# Side-chain substitutions in a minibinder against a DUF2924 protein

The surface this binder covers is a short helical stretch with an exposed tryptophan and histidine, bordered by loops that offer small polar side chains, backbone groups and positive charges. It belongs to a DUF2924 domain-containing protein from Alphaproteobacteria, and the 90-residue minibinder meets it with a β-sheet and a loop.

Target sequence (possibly one domain of the protein): MPTLDVDFDVWKALTLRRDSEEMTYNDVLRDLLGLASVEENLGTGTGWTWKGVNLPNGTELRAEYKGKEYTAKIIQDAWMQSGETKNSPSHAAWSITQAGVNGWTFWQVKKPDSDQWVSLNALRVK

Starting binder: SFMLMEFDGYEVEVMFNPKKNPQMAVELKDENGDELITLDFFAKIDKNGNIKITEKVKILKESKKMRKVAKKLKKKMKKLFKKMIKKAQQ

Computed backbone of the complex, before any changes:
């Protein structure tokens, strides 16, 4: 990975352009250079939909199983997990557990417009 | 692998792993997507190539109707599991 040496004035100017702690110096530089945002690789579609639940692109998913954390992300309208797409929450959970489990209660999700993790099951319309 | 199918008017999800010891999970769901029946199939292949299958059946809302559906589903899915094991060995 290439690196750049910058002086204090350049560093300060780049830092002032960061709107949040989550915005990297690379993000600032891409914006200044007119390059596409890294976040645009998530896709512009409506996201992943399953049984009436929609998760927008950029949604993060996590689960804990036997003391380990597993993650996935909604990318280009698909549930992406460990380099593979998954079709349903149970399919995604089964790839971890190797046993039938309720995928709705297995996963927590954080939508891109939120800073809170909620159960995937909580998003269902009953 | 993942397969979506219909059985007795119910939606069924089938998940198959063609590992050294193959596994298959089957979930039969109601119209809202809530689980009614779960089947788990496990296979061990001995040194002579014989396949020993064990299964676990879970009925989440017990009823006479659901027991009948589970019995038929298990029979059908066991045949599918054997077929998928043979295909994965090619």
């Amino acid at each position: 990975m290439p690196t750049l040496d910058v002086d204090f004035d350049v560093w300060k100017a780049l830092t002032l352009r960061r709107d949040s702690e989550e915005m990297t110096y690379n993000d600032v530089l891409r914006d200044l250079l007119g390059l596409a945002s890294v976040e645009e690789n998530l896709g512009t579609g409506t996201g992943w939909t399953w049984k009436g639940v929609n998760l927008p692109n950029g949604t993060e998913l996590r689960a804990e199983y036997k003391g380990k954390e597993y993650t996935a992300k909604i990318i280009q309208d698909a549930w992406m997990q460990s380099g593979e797409t998954k079709n349903s929450p149970s399919h995604a959970a089964w790839s971890i557990t190797q046993a039938g489990v309720n995928g709705w209660t297995f996963w927590q999700v954080k939508k891109p417009d939120s800073d809170q993790w909620v159960s995937l099951n909580a998003l269902r319309v009953k | 692998s993942f397969m979506l199918m219909e059985f007795d008017g119910y939606e069924v999800e089938v998940m198959f792993n063609p590992k050294k010891n193959p596994q298959m999970a089957v979930e039969l769901k109601d119209e809202n997507g809530d689980e009614l029946i779960t089947l788990d199939f496990f296979a061990k292949i001995d040194k002579n190539g014989n396949i020993k299958i064990t299964e676990k059946v879970k009925i989440l809302k017990e009823s006479k109707k659901m027991r009948k559906v589970a019995k038929k589903l298990k029979k059908k899915m066991k045949k599918l599991f054997k077929k998928m094991i043979k295909k994965a060995q090619q």

Nothing here is measured: all structures and binding effects are computational predictions. Each candidate is made from the best design so far, called the parent, and compared with it. All substitutions are in the binder.

## N17->H

Binder N17, on strand 2, rests against the target's helical W94. The N17->H variant is predicted to bind about as well as the parent, which stays in place. Histidine also lies against W94, so its ring seems to add little to what the amide provides.

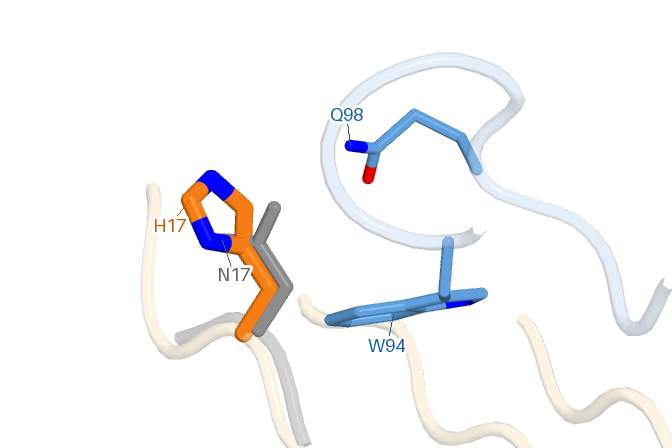
N17->H near target W94 and Q98, with the old side chain gray, the new one orange and target residues blue. Dashes in these pictures mark polar contacts in a single prediction; the text goes by what most predictions agree on, which may be fewer bonds.

## E11->D

E11, on strand 2, forms a salt bridge with K51 in a target loop. E11->D renders the binder less potent in the prediction and is dropped. The model cannot place this variant reliably on the target. Aspartate keeps the charge but is one methylene shorter, so reach may be the problem.

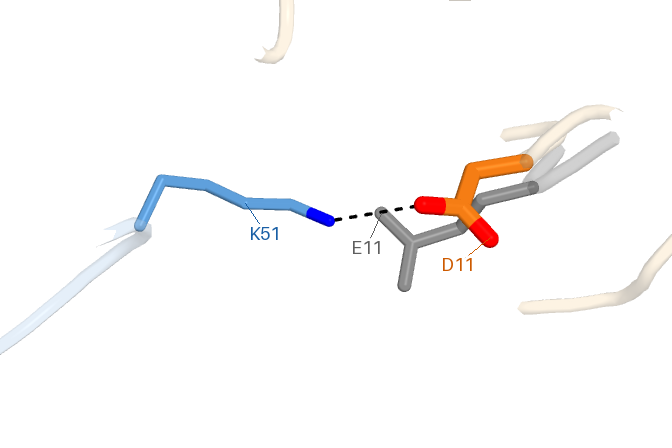
E11->D beside target K51.

## M15->Y

M15 sits on strand 2, against the rings of target H91 and W94. For this binder, M15->Y is predicted to hinder binding, so methionine stays. No trustworthy arrangement of the complex emerges. Plausibly, a rigid phenol cannot settle where a flexible, nonpolar chain fits.

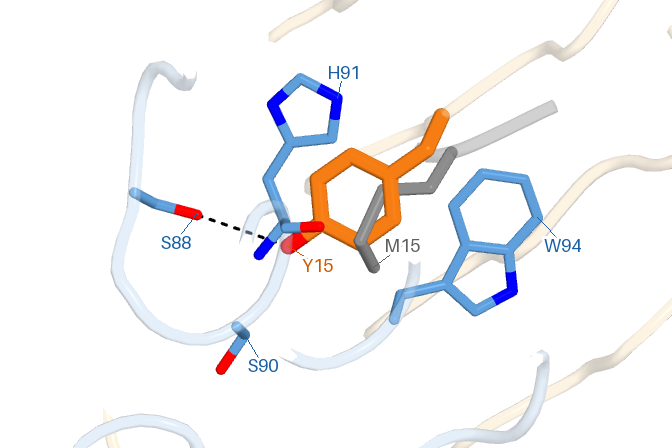
M15->Y with target S88, S90, H91 and W94.

## G33->D

G33, in a binder loop, only grazes target W104 and R124. Carrying G33->D, the binder improves in predicted binding and becomes the parent. The aspartate lies against target K51 and W104 and hydrogen-bonds to the latter. A carboxylate probably suits this spot because tryptophan can donate a hydrogen bond and the surroundings are positively charged.

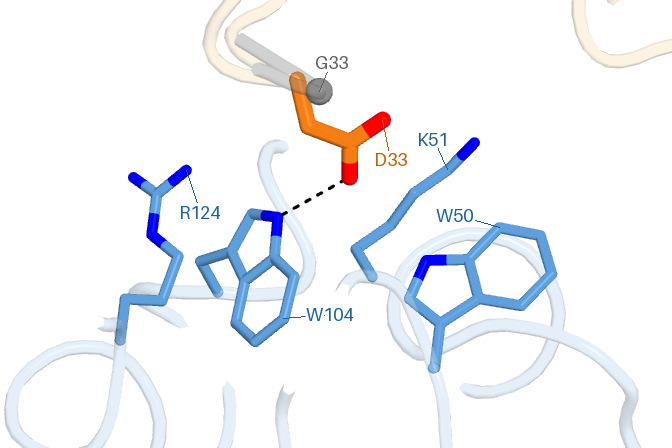
G33->D among target W50, K51, W104 and R124.

## M15->N

This candidate puts asparagine in place of the methionine that touches target H91 and W94. With M15->N included, the binder is expected to fall far short of the parent, and it is discarded. The modelled binding mode is too uncertain to read contacts from. A short polar amide is probably a poor replacement for a greasy chain beside aromatic rings.

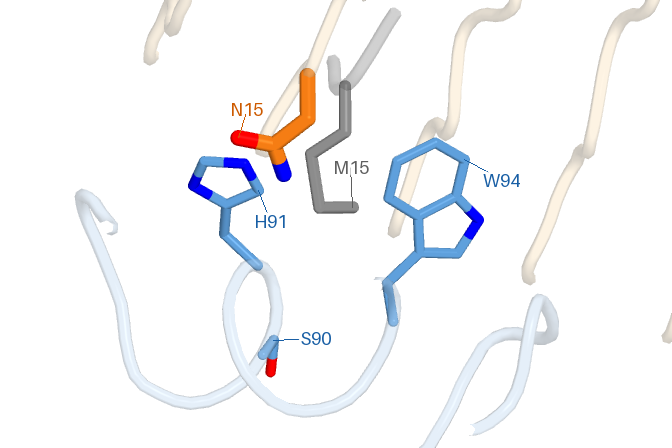
M15->N with target S90, H91 and W94.

## F2->Y + E27->Q

F2, on strand 1, contacts target W50, N87, S88 and H91, while E27, on strand 3, hydrogen-bonds to target S90. The F2->Y + E27->Q variant binds better by prediction, and both substitutions carry forward.

Y2 touches only N87 and H91. Q27 keeps the S90 bond and adds one to the backbone of target V101. Unlike a carboxylate, an amide can donate hydrogen bonds as well as accept them, which may help, but neither substitution is tested alone.

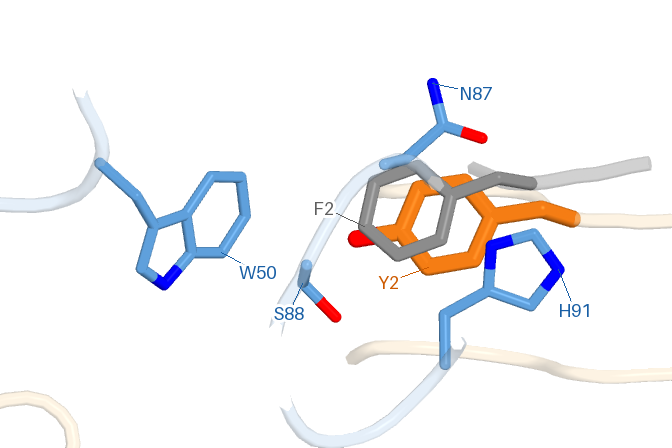
F2->Y with target W50, N87, S88 and H91.

## D40->N

D40, on strand 4, hydrogen-bonds to the backbone of target G100. D40->N leaves the binder neither more nor less potent in the model, so the parent stands. Asparagine also bonds to that backbone, suggesting that the contact does not need a charge.

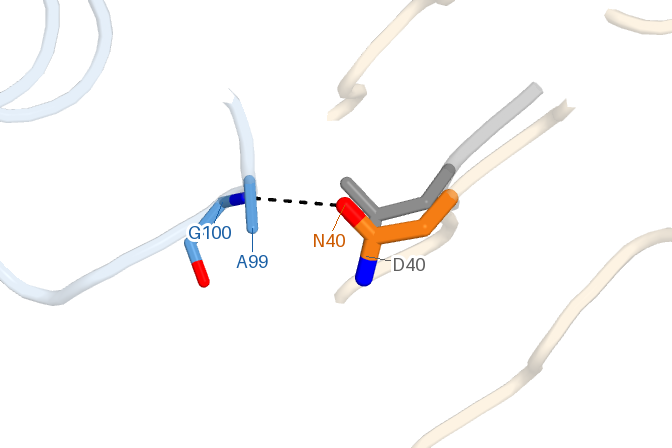
D40->N beside target A99 and G100.

## E13->Q

E13, on strand 2, hydrogen-bonds to S88 in a target loop. E13->Q is predicted to hinder binding severely and is not kept. Glutamine still bonds to S88, while binder Q27 gains contact with target W94 and binder N17 loses it. These shifts hardly explain so large a loss. The negative charge may matter, since a carboxylate is a stronger acceptor than an amide.

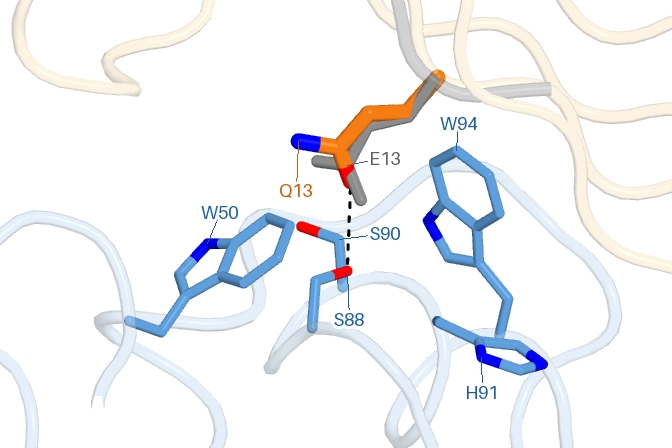
E13->Q with target W50, S88, S90, H91 and W94.

## Q23->K

Q23, on strand 3, makes only glancing contact with target W94 and Q98. With Q23->K, the binder is computed to bind better and takes over as parent. Lysine rests against Q98, and its long chain may cover this edge of the site more fully.

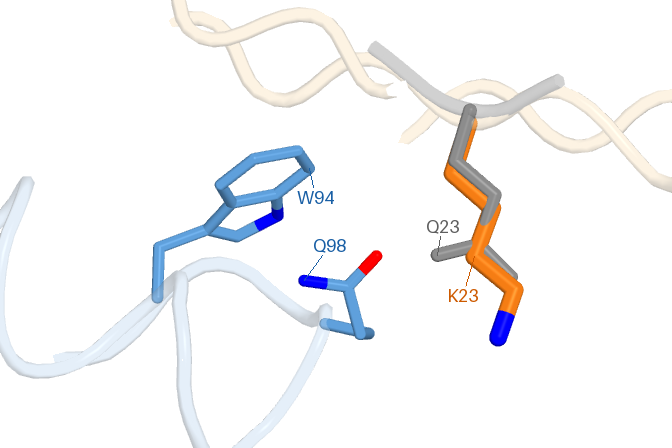
Q23->K near target W94 and Q98.

## D33->A

In the current parent, D33 hydrogen-bonds to target W50 and W104 and lies against K51 and W104. As long as D33->A is included, the binder is expected to underperform the parent, so aspartate remains. Alanine holds no consistent contact with the target. Together with the gain over glycine, this suggests that the carboxylate does real work.

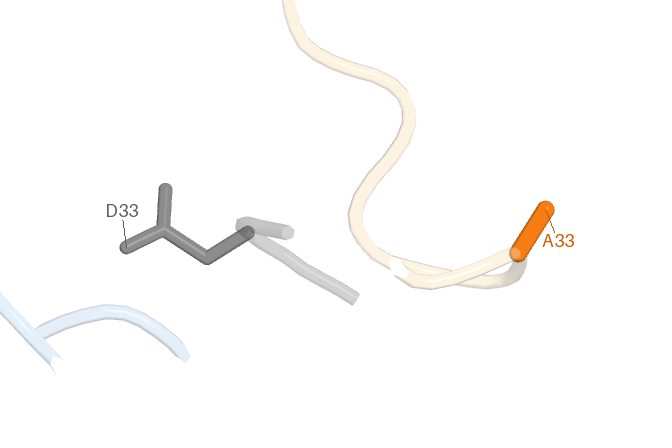
D33->A, with the old binder laid onto the new pose and no target residue close enough to draw.

## E35->D + T38->I + D40->N

Binder loop residue E35 touches target N102. On strand 4, T38 rests on target G100, and D40 touches target A99 while bonding to the G100 backbone. The triple variant is predicted to bind better and becomes the parent.

D35 only brushes target V101 and N102, I38 rests on G100, and N40 keeps the aspartate's contacts. Binder Q27 now reaches G100 too. Glycine leaves its backbone exposed, and isoleucine may cover it well. D40->N was neutral alone in an earlier parent, but the gain cannot be assigned to any one substitution.

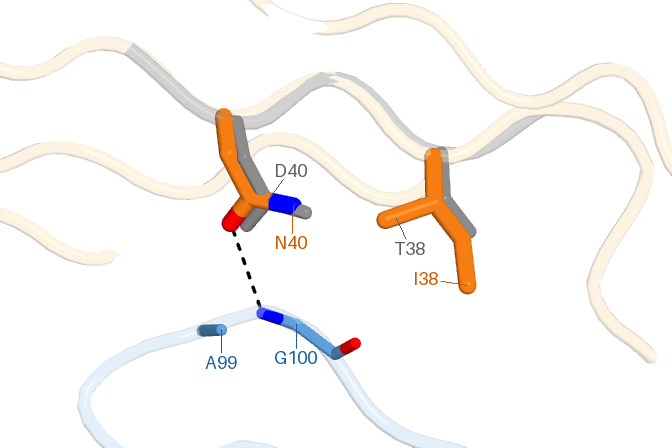
D40->N and T38->I beside target A99 and G100.

## K23->R

K23 lies against target Q98. K23->R makes the binder no more or less potent in the prediction, and lysine is retained. Arginine meets Q98 too, as one might expect from another long, positive side chain.

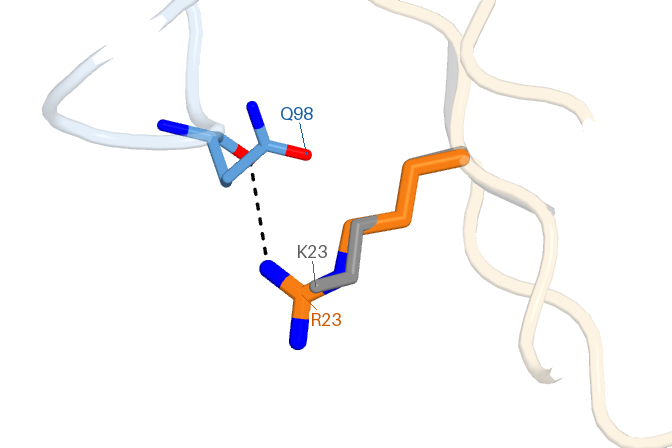
K23->R beside target Q98.

## K23->S

Here the lysine touching target Q98 gives way to a small hydroxyl side chain. K23->S is modelled as binding-neutral, leaving the parent unchanged. Serine scarcely reaches Q98, so neither that contact nor the positive charge looks essential in this parent.

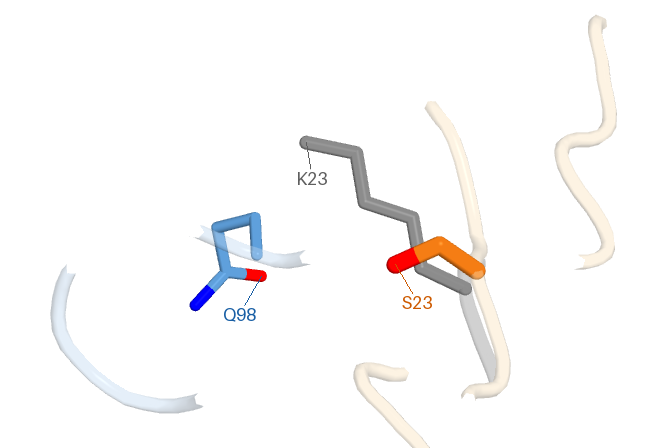
K23->S beside target Q98.

## K23->P

Proline now replaces the same lysine next to target Q98. Carrying K23->P, the binder is essentially unchanged in predicted binding, and lysine again stays.

P23 just skims target W94. Binder L4 gains contact with target W50, and binder K20 lies against W94 and bonds to its backbone. Meanwhile, binder N17 loses its hydrogen bond to Q98, and binder D33 loses its backbone-mediated bond to target W104. These shifts may cancel out. Position 23 appears tolerant, and the Q98 contact alone does not explain lysine's earlier advantage over glutamine.

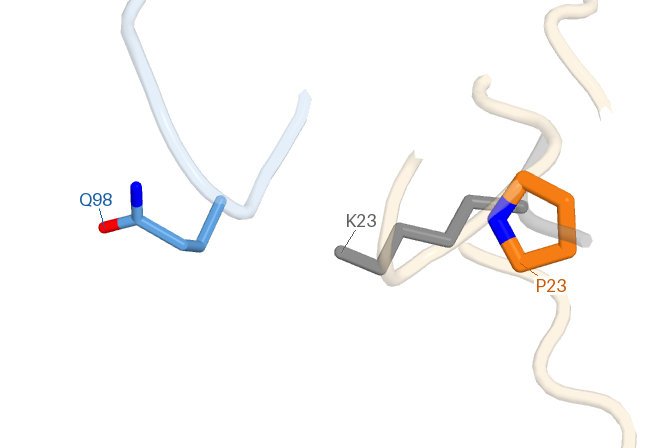
K23->P beside target Q98.

## Y2->F + D33->A + I38->L

Y2 contacts target N87 and H91, D33 bonds to target W50 and W104 and touches K51, and I38 rests on target G100. With all three substitutions, the binder is expected to trail the parent badly, and none is kept.

F2 regains target W50 and S88. A33 keeps the K51 contact and the backbone-mediated bond to W104 but loses the side-chain bonds, and L38 hardly meets G100. D33->A probably contributes, given its earlier result alone, though the shares cannot be separated.

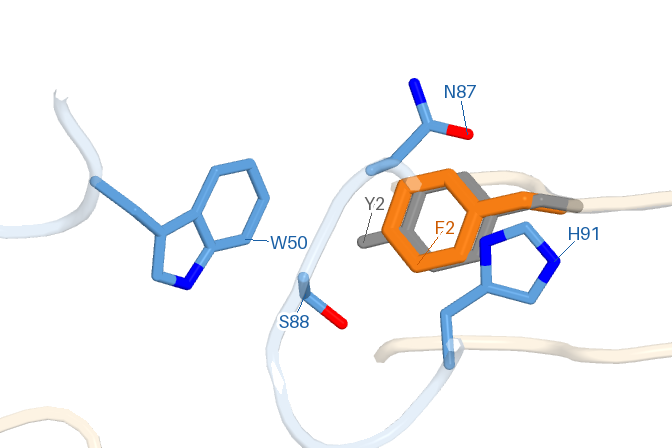
Y2->F with target W50, N87, S88 and H91.

## A25->H

A25, on strand 3, sits against target W94. The A25->H variant is predicted to bind far worse, so alanine stays. Histidine still touches W94, and binder M15 gains target S90. However, binder Q27 loses target G100 and the V101 backbone bond, and binder K29 loses a hydrogen bond to S90. The larger ring likely pushes strand 3 out of its close fit.

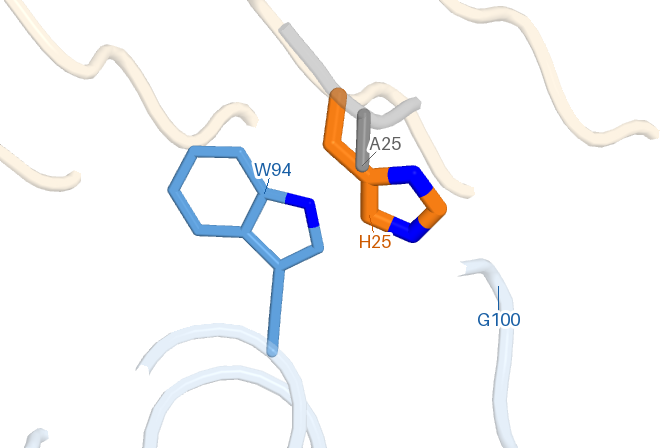
A25->H with target W94 and G100.

## Y2->F + D33->G + I38->R

The starting contacts are again Y2 with target N87 and H91, D33 with target W50, K51 and W104, and I38 with target G100. This combination renders the binder much less potent in the model and is set aside.

F2 recovers target W50 and S88, while G33 keeps only the backbone-mediated bond to W104. R38 moves to target V101, and binder Q27 also leaves G100. Losing the carboxylate and uncovering G100 could both contribute.

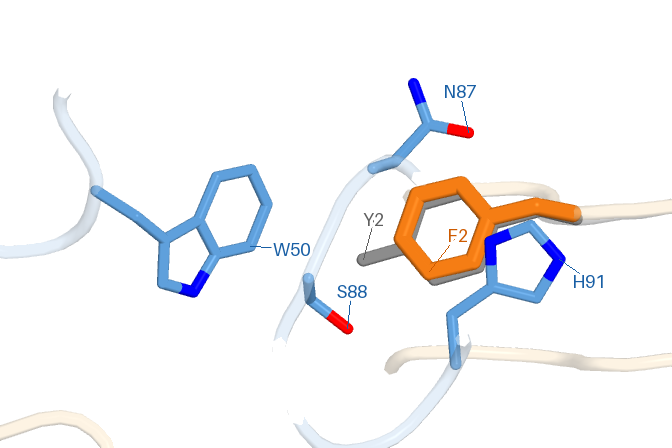
Y2->F with target W50, N87, S88 and H91.

## M15->S + I38->L

M15 lies against target H91 and W94, and I38 against target G100. M15->S + I38->L hinders predicted binding, so the parent holds. Serine keeps W94 but loses H91, and leucine makes only faint contact with G100. Either could be responsible, although the result fits the other losses on replacing M15.

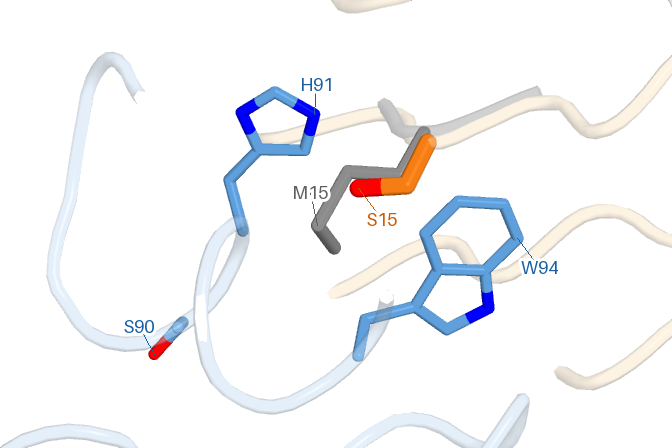
M15->S with target S90, H91 and W94.

## F16->I

F16, on strand 2, has only marginal contact with target W94. Carrying F16->I, the binder is about level with the parent in predicted binding, and the substitution is not adopted. Isoleucine is equally peripheral. Binder N17 loses target W94 and Q98, and binder K29 loses its bond to target S90, so these contacts may be dispensable.

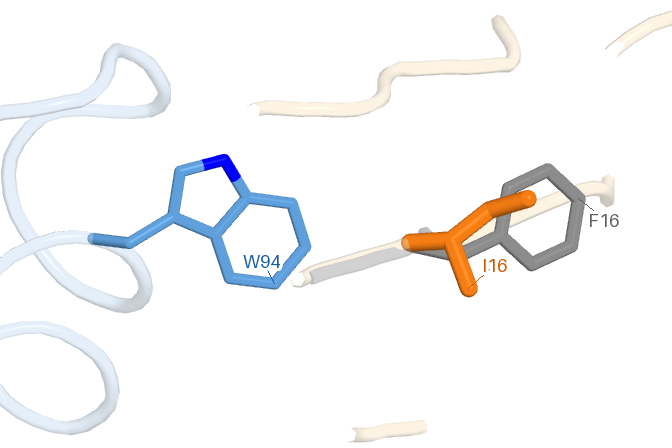
F16->I near target W94.

## The resulting design

The best design carries F2->Y + Q23->K + E27->Q + G33->D + E35->D + T38->I + D40->N. It is predicted to bind far better than the starting binder, with a confidently modelled interface.

Final binder: SYMLMEFDGYEVEVMFNPKKNPKMAVQLKDENDDDLIILNFFAKIDKNGNIKITEKVKILKESKKMRKVAKKLKKKMKKLFKKMIKKAQQ

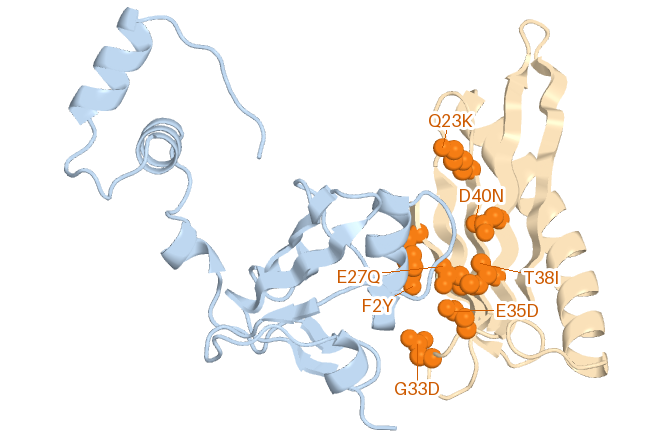
The whole final complex, with the target pale blue, the binder pale orange and side chains that differ from the start as orange spheres.

## What this target wants

The predictions favor a close fit against the target's H91 and W94, with flexible, nonpolar methionine at binder position 15 and small alanine at 25. They also favor three well-placed binder carboxylates: E11 reaching target K51, E13 at target S88, and D33 between target W50 and W104. The binder's N32 and D34 engage target R124, but neither is varied.

Binder Y2 against target N87 and H91, and binder Q27, I38 and N40 along the target's A99–V101 loop, are favored as a set, with their individual benefits unresolved. Binder positions 16, 17 and 23 tolerate the alternatives tried against their parents, apart from lysine's edge over glutamine at 23.

The predictions argue against shortening E11, neutralizing E13, removing the D33 carboxylate, putting a bulky ring at 25, or exchanging M15 for tyrosine or a short polar residue.